Mutating a minibinder against a Rhodothermus marinus nucleotidyltransferase family protein

The binder covers a surface made of helix faces, a short strand and neighbouring loops, where exposed hydrophobic side chains lie among charged ones. The target is a nucleotidyltransferase family protein from Rhodothermus marinus, and the binder is a 64-residue miniprotein that meets it with two helices. Every structure and effect described here comes from computational prediction, and none is measured.

Target sequence: MQTNTVELAEVLRQAVAILKAFGVRKVVLFGSAARGKPEISLQLGDLDLACEGLPATRFFEALGRLLRTLPIPVDLIDLEDPALPQTLRARVLQEGIILYEEDTPDAASVGN

Starting binder: MDEENIRYVRIYVDHWRRKAESLERELEMSGASDREELRKMYEYVEENLYRMRKYLEEVEEEQQ

Backbone model:
Amino acid sequence: MQTNTVELAEVLRQAVAILKAFGVRKVVLFGSAARGKPEISLQLGDLDLACEGLPATRFFEALGRLLRTLPIPVDLIDLEDPALPQTLRARVLQEGIILYEEDTPDAASVGN
Amino acid sequence: MDEENIRYVRIYVDHWRRKAESLERELEMSGASDREELRKMYEYVEENLYRMRKYLEEVEEEQQ
């Protein structure tokens, strides 16, 4: 089964909905799909996602739910993992597209 | 119950094991400038493999 660009957007919405149910604060798309080559991600059969706010005790439960539910395999990384290499973190932040970020009031919103 | 999730996590272990094997080959072929970064990535992949195996071990013990 081939997934096109419209179907990729739906897969991403599904992934965000699942991760939100686990309490994540942020979901970031990275890798080839974020670089504007979604057909490479679909051809290779993987989708690169990163998150913040996923409790470590629930990481593999969330991962299993993603893998079971989505029509393509997903690589999930935790941006808050102290073992995460600094260069990978930087790459995700540099290339990534934020799919979801919890709307938390910041102290800096005042005045500008 | 997590039985279906456990199945998919096992498949993911195989995926990450292949990542570790690929990184090992790259380390054997790498130049000096890439070696440290590749080693850190390999250690990250190995740490995640360890965590996945521990997770599976714990869940299987609770199922008994």

At the start, the binder's first helix lies along target Leu63, Gly64, Leu67 and Arg68 and reaches Asp75 on the strand. Its second helix covers target Phe60 and the stretch from Asp81 to Leu88. Each trial mutates the working design, the best so far, and is compared with it.

Trial 1 combines H15Y, R51L and Y55I. The variant's predicted affinity is lower than that of the starting design. Binder His15 normally hydrogen-bonds to target Asp75, while binder Arg51 and Tyr55 rest against target Phe60, with Arg51 also pairing with Asp81. The variant cannot be placed reliably, so its contacts offer no explanation, and it is dropped.

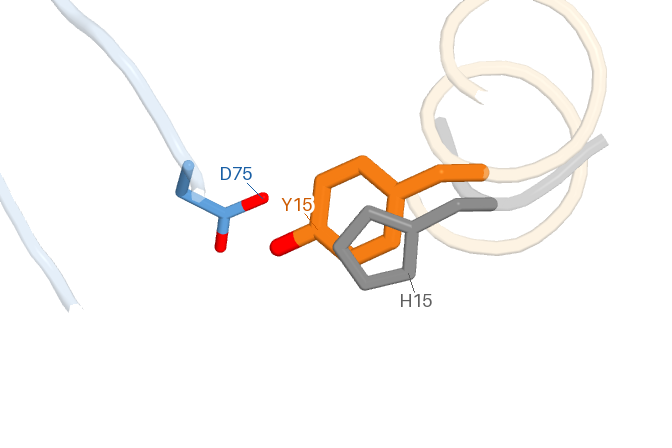
H15Y beside target Asp75, with the variant laid onto the earlier pose; the old side chain is gray, the new one orange and target residues blue. These views use one predicted model apiece and draw its polar contacts as dashes; only those that persist from model to model count as bonds in the text.

Trial 2 makes Y8A and Q63L. Modelled engagement of the target intensifies. Binder Tyr8 lies against target Leu67 and Arg68, whereas the small alanine reaches only Leu67. Binder Glu4 gains a salt bridge to Arg68, perhaps because the arginine has room to move. Binder position 63 makes no lasting contact before or after, though an indirect contribution is possible. Both mutations enter the working design.

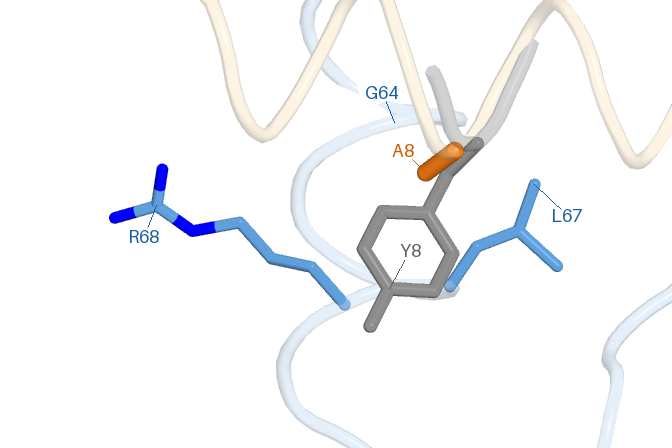
Y8A with target Gly64, Leu67 and Arg68.

Trial 3 pairs A8F with Y44W. For binding, the pair is predicted to be harmful. Both enlarge interface side chains: binder Ala8 faces target Leu67, and binder Tyr44 covers target Ala83, Leu84 and Pro85. No trustworthy placement emerges to show what goes wrong, and the working design stays as it is.

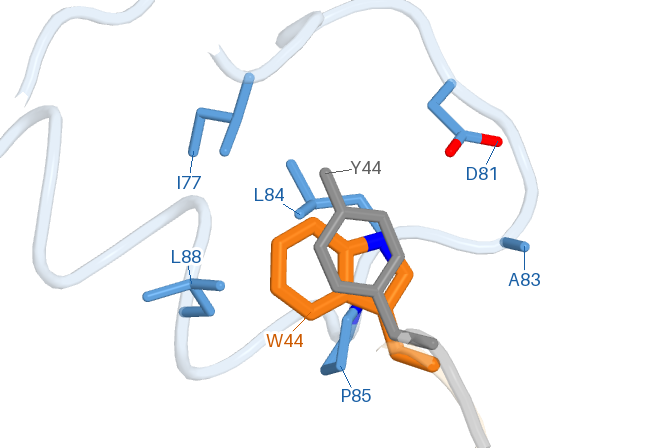
Y44W among target Ile77, Ala83, Leu84, Pro85 and Leu88.

Trial 4 brings together M1P, N5E and Y44W. This variant's computed affinity is far higher than the working design's. Binder Trp44 keeps the tyrosine's contacts and extends to target Ile77 and Leu88, as suits a broad ring on a hydrophobic patch. Binder Glu5 gives up the asparagine's hydrogen bonds to target Arg68 and the Glu61 backbone, but lies along Gly64, Arg65 and Arg68 and forms a salt bridge with Arg65. Binder Pro1, like the methionine, only grazes target Glu61. Better burial and charge pairing plausibly share the credit, and all three mutations are kept.

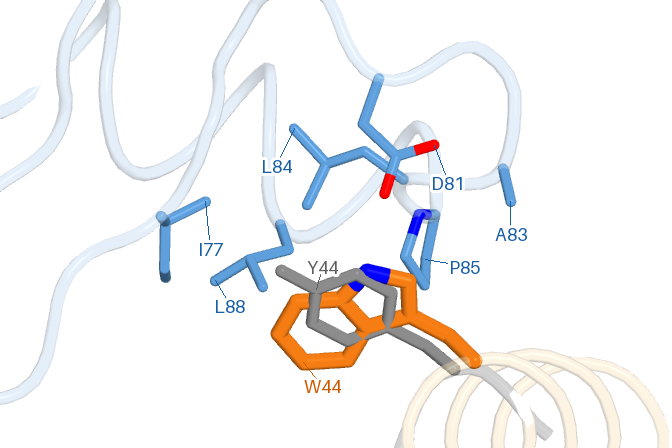
Y44W against target Ile77, Ala83, Leu84, Pro85 and Leu88.

Trial 5 introduces V9K and M41N. Predicted engagement wanes sharply, and no dependable complex is found. Binder Val9 sits at the fringe of target Phe60, Gly64 and Leu67, and binder Met41 leans on target Pro85 and Leu88. A charge and a short polar amide probably suit these greasy surroundings poorly. Neither is adopted.

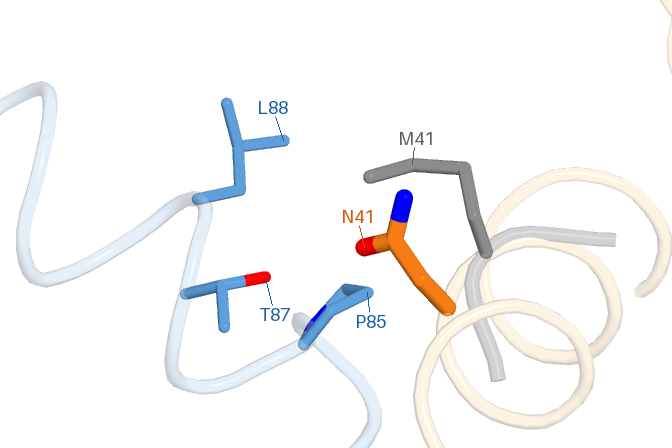
M41N laid onto the earlier pose, near target Pro85, Thr87 and Leu88.

Trial 6 tests N48Q with R51M. For modelled binding, the pair is essentially inconsequential. Binder position 48 only brushes target Phe60 and Asp81 with either amide. Binder Met51 loses the arginine's salt bridge to Asp81 but still lies against Phe60, which suggests that the bridge is dispensable here. The working design is unchanged.

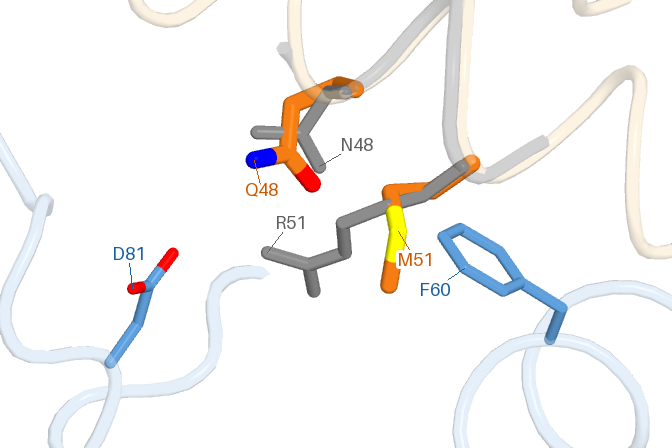
R51M and N48Q with target Phe60 and Asp81.

Trial 7 makes A8F and H15K. Affinity is predicted to be higher than in the working design. Binder Phe8 spans target Leu67 and Arg68, where alanine reaches only the leucine. Binder His15 has no steady contact by this stage, but Lys15 forms a salt bridge with target Asp75, lies along Leu44 and hydrogen-bonds to its backbone. Binder Glu5 also gains a bridge to Arg68, and binder Tyr55 reaches target Glu61. Both mutations are carried forward. Phe8 and Trp44, unfavorable together in trial 3, now coexist, so their effect seems to depend on the surrounding sequence.

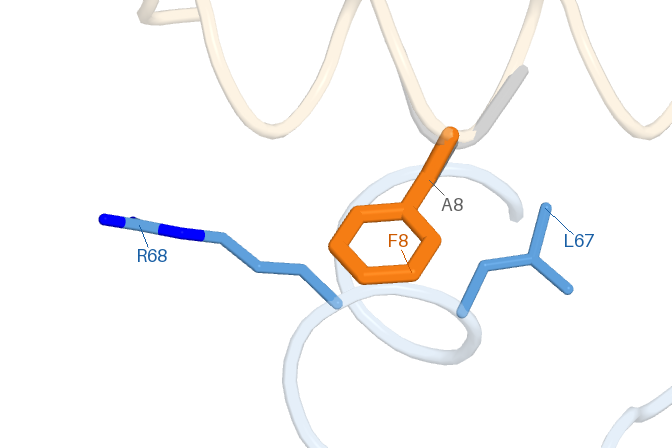
A8F beside target Leu67 and Arg68.

Trial 8 combines E4R, E5D and K19R. Computed engagement weakens. Binder Arg4 puts a positive charge next to target Arg68, a likely source of repulsion. The shorter binder Asp5 keeps salt bridges to Arg65 and Arg68 but no longer lies along the latter. Binder Arg19 trades contact with target Gln43 for bridges to Asp46 and Asp75, which evidently do not rescue the set. It is discarded.

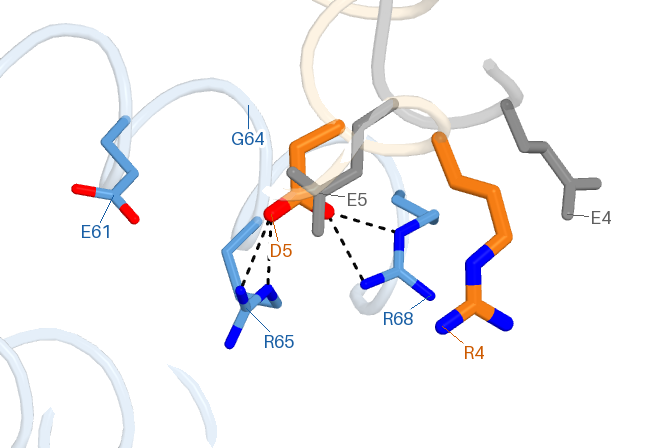
E5D and E4R with target Glu61, Gly64, Arg65 and Arg68.

Trial 9 pairs E5Q with R51E. For binding, the prediction is that they are very harmful. Neutral binder Gln5 hydrogen-bonds to the target Glu61 backbone but loses both arginine salt bridges. Binder Glu51 still meets target Phe60, yet brings a negative charge to a position that had paired with Asp81. Binder Tyr12 also loses its hydrogen bond to target Asp75. Poorer charge matching is a reasonable reading, and the pair is rejected.

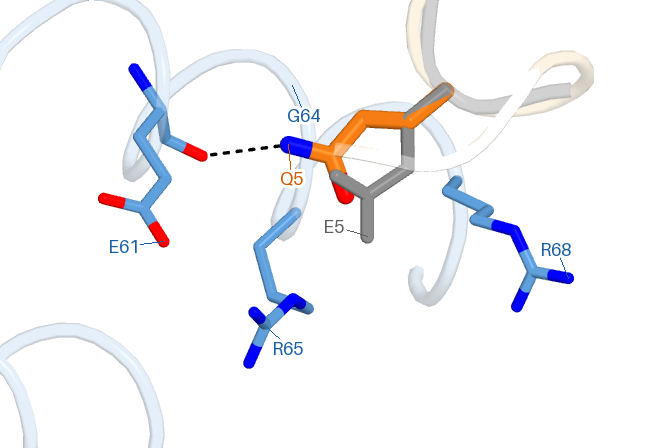
E5Q with target Glu61, Gly64, Arg65 and Arg68.

Trial 10 introduces W16F, E37I and W44Y. Predicted affinity is far lower than the working design's, and the variant's position is uncertain. Smaller rings replace binder Trp16, on target Leu44, and binder Trp44, whose patch now includes target Leu42. Isoleucine cannot make binder Glu37's hydrogen bond to target Thr87. Any of these could matter, and none is kept.

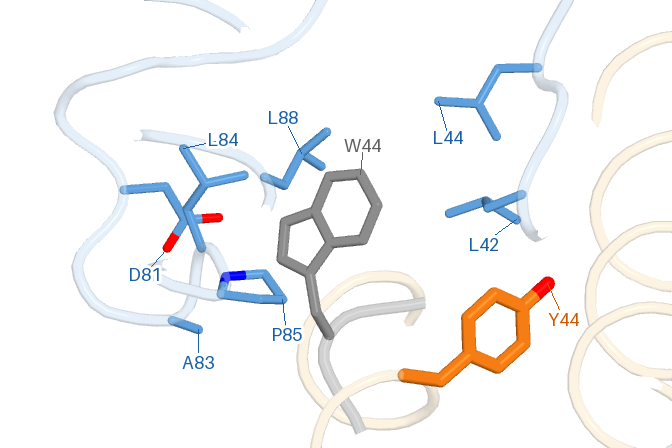
W44Y laid onto the earlier pose, among target Leu42, Ala83, Leu84, Pro85 and Leu88.

Trial 11 makes Y12G and R51A. Modelled engagement falls steeply. Binder Tyr12 lies across target Leu63 and Leu67 and hydrogen-bonds to Asp75, while glycine hardly reaches Leu67 and also tends to loosen a helix. Binder Ala51 retains contact with target Phe60 but not the Asp81 bridge. Since trial 6 tolerates losing that bridge, the missing ring is the likelier cause. The working design stands.

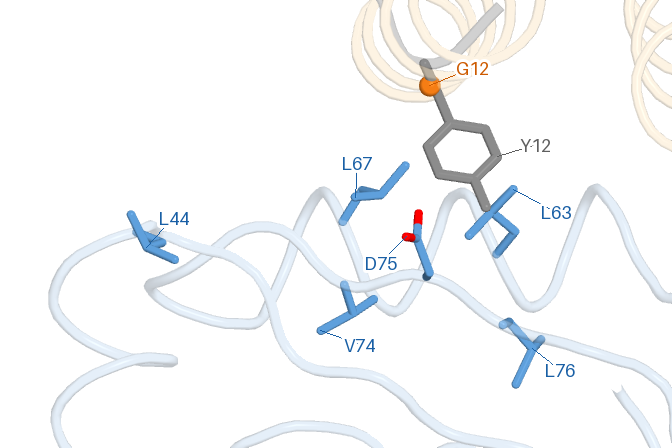
Y12G with target Leu63, Leu67, Val74 and Asp75.

Trial 12 tests E5W with R51F. For binding, these are expected to be severely harmful. Bulky, uncharged rings replace the binder residues that pair with target Arg65, Arg68 and Asp81. Lost charge or crowding could be responsible, but no credible arrangement is available to tell. Both are dropped.

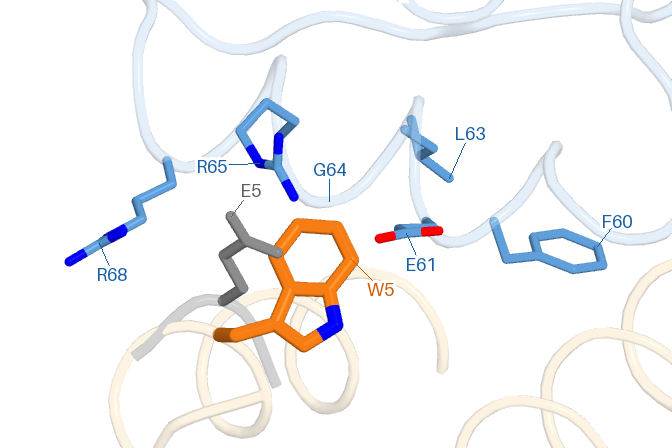
E5W laid onto the earlier pose, near target Glu61, Gly64, Arg65 and Arg68.

Trial 13 pairs F8Q with W16M. Computed affinity is about the same as the working design's. Binder Gln8 keeps target Leu67 but loses Arg68, and binder Glu5 loses its bridge to that arginine. Flexible binder Met16 touches target Leu42 as well as Leu44, and binder Tyr12 exchanges close contact with Asp75 for Leu44. Gains and losses may cancel, and the variant is not carried forward.

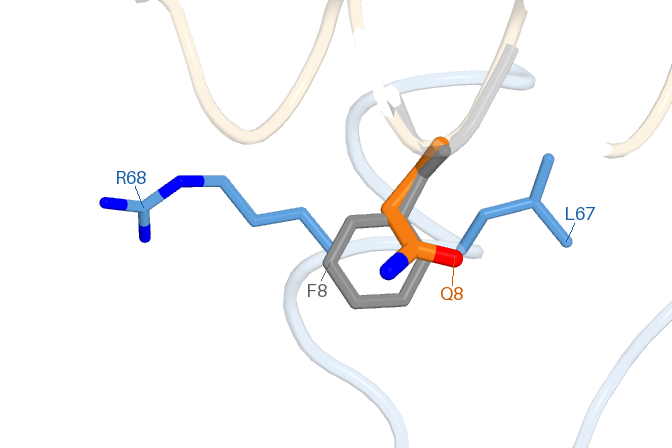
F8Q beside target Leu67 and Arg68.

Trial 14 combines Y12L, K19W and Y55N. Predicted engagement wanes greatly, and the binder shifts on the target. Binder Leu12 reaches target Pro73 and Val74 but loses Leu63 and the hydrogen bond to Asp75. Binder Trp19 meets target Leu88 instead of Gln43, and binder Asn55 keeps Phe60 but loses Glu61. The salt bridges from binder Asp2 to target Arg68 and from binder Glu5 to Arg65 disappear too. The original side chains may help hold the helices in register, and they are retained.

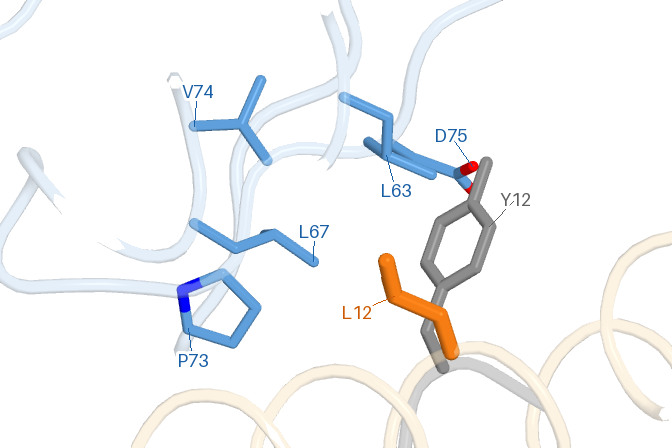
Y12L with target Leu63, Leu67, Pro73, Val74 and Asp75, the old binder laid onto the new pose.

Trial 15 makes F8L, E37I and R51Y. For modelled binding, the set is strongly harmful. Binder Leu8 preserves contact with target Leu67 and Arg68, and binder Tyr51 stays on target Phe60 without the Asp81 bridge. Binder Ile37 loses target Thr87 altogether, a plausible but unisolated cause. The set is abandoned.

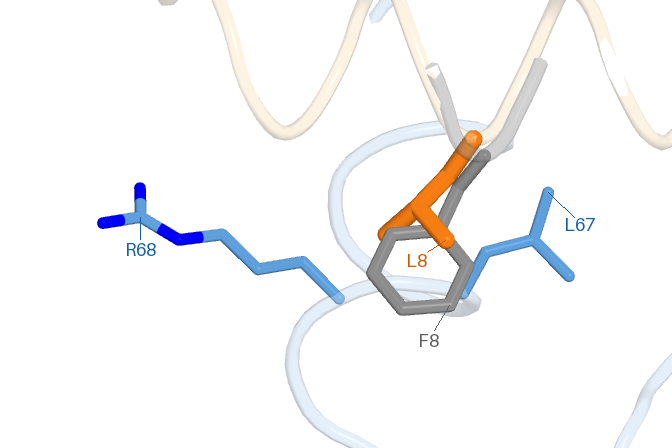
F8L beside target Leu67 and Arg68.

Trial 16 pairs F8L with Y12W. Predicted affinity is lower than that of the working design. Binder Leu8 again keeps the same neighbours. Binder Trp12 spreads onto target Leu44, Gly45, Pro73 and Val74 but makes no hydrogen bond to Asp75. Wider coverage may be a poor exchange for the tyrosine hydroxyl, although Leu8 could also contribute. Neither is kept.

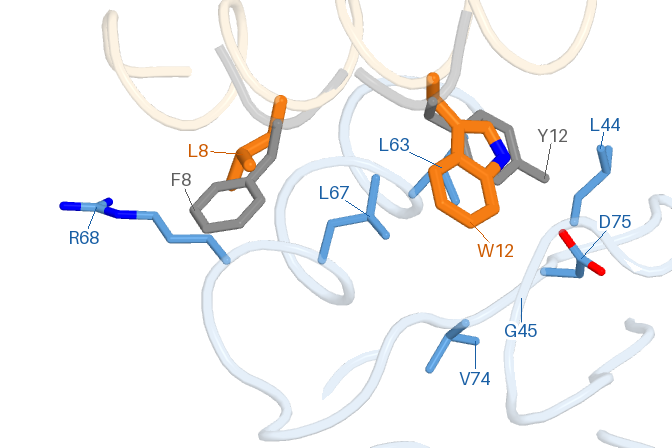
Y12W and F8L with target Leu44, Leu63, Leu67, Arg68 and Asp75.

Trial 17 tests R51M with M52V. Computed engagement drops sharply, leaving no reliable placement. Both binder positions normally touch target Phe60. Because Met51 is tolerated in trial 6, suspicion falls on Val52, which is shorter than methionine and less suited to a helix. The working design is unchanged.

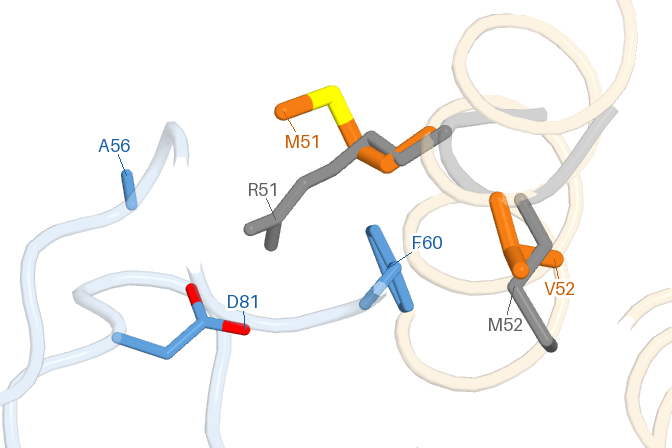
R51M and M52V laid onto the earlier pose, near target Ala56, Phe60 and Asp81.

Trial 18 makes W16F and E37I. For binding, they are predicted to be very harmful, again without a dependable complex. The pair alters the binder residues facing target Leu44 and Thr87, and shows that the loss in trial 10 can occur with binder Trp44 intact. Ile37 is also shared with trial 15, which points toward it without clearing Phe16. Both are rejected.

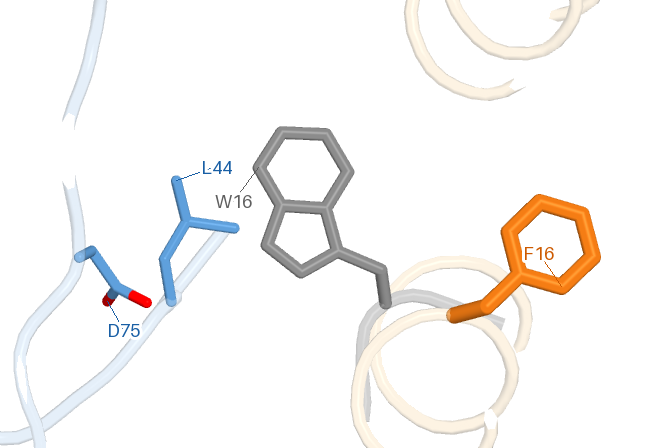
W16F laid onto the earlier pose, near target Leu44 and Asp75.

Trial 19 combines F8M, K19V and Y55E. Modelled affinity is far lower than the working design's. Binder Met8 keeps target Leu67 and Arg68, but binder Val19 loses Gln43. Binder Glu55 stays on target Phe60 and loses Glu61, possibly through charge repulsion. Binder Arg51 and Met52 leave Phe60 as Pro1, Val9 and Leu56 meet it, and binder Glu37 no longer rests on target Thr87. The second helix appears less well seated, and the variant is dropped.

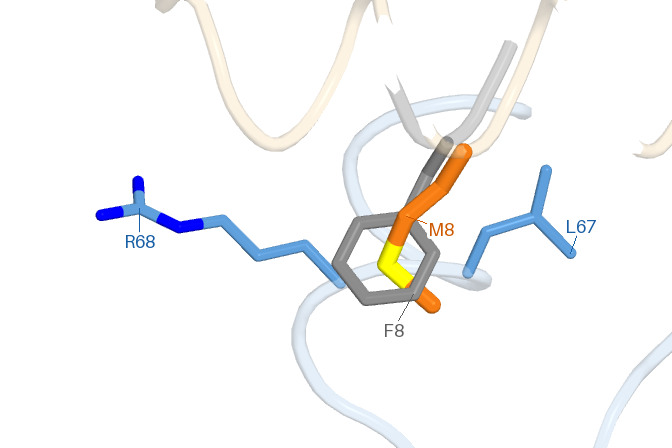
F8M beside target Leu67 and Arg68.

The best design overall is the one reached in trial 7. It differs from the start by M1P, N5E, Y8F, H15K, Y44W and Q63L, has a confidently modelled interface, and is predicted to bind far better.

Final binder: PDEEEIRFVRIYVDKWRRKAESLERELEMSGASDREELRKMYEWVEENLYRMRKYLEEVEEELQ

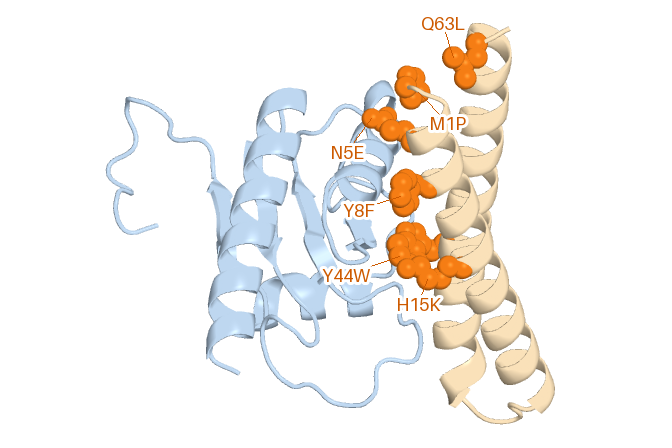
The whole final complex, with the target pale blue, the binder pale orange and side chains that differ from the start as orange spheres.

The predictions favor the following pattern, though each mutation is tested only alongside others. On the first helix, acidic binder residues at positions 2, 4 and 5 suit target Arg65 and Arg68. Binder Tyr12 supplies both a ring for target Leu63 and Leu67 and a hydroxyl for Asp75, and binder Lys15 adds a complementary charge there. Phenylalanine at binder position 8 and tryptophan at 16 cover target Leu67 and Leu44, although glutamine and methionine together do about as well.

On the second helix, the predictions favor binder Trp44 and Met41 over the hydrophobic patch around target Pro85 and Leu88, with a hydrogen-bonding Glu37 at target Thr87. Target Phe60 is best covered by long or aromatic side chains: arginine or methionine at binder position 51, methionine at 52 and tyrosine at 55. The changes to avoid are those seen in weaker predicted binders: adding positive charge or removing negative charge near the target's arginines, placing acids near its Asp81 or Glu61, putting polar residues at binder positions 9 and 41, and replacing binder Tyr12, Glu37 or Met52.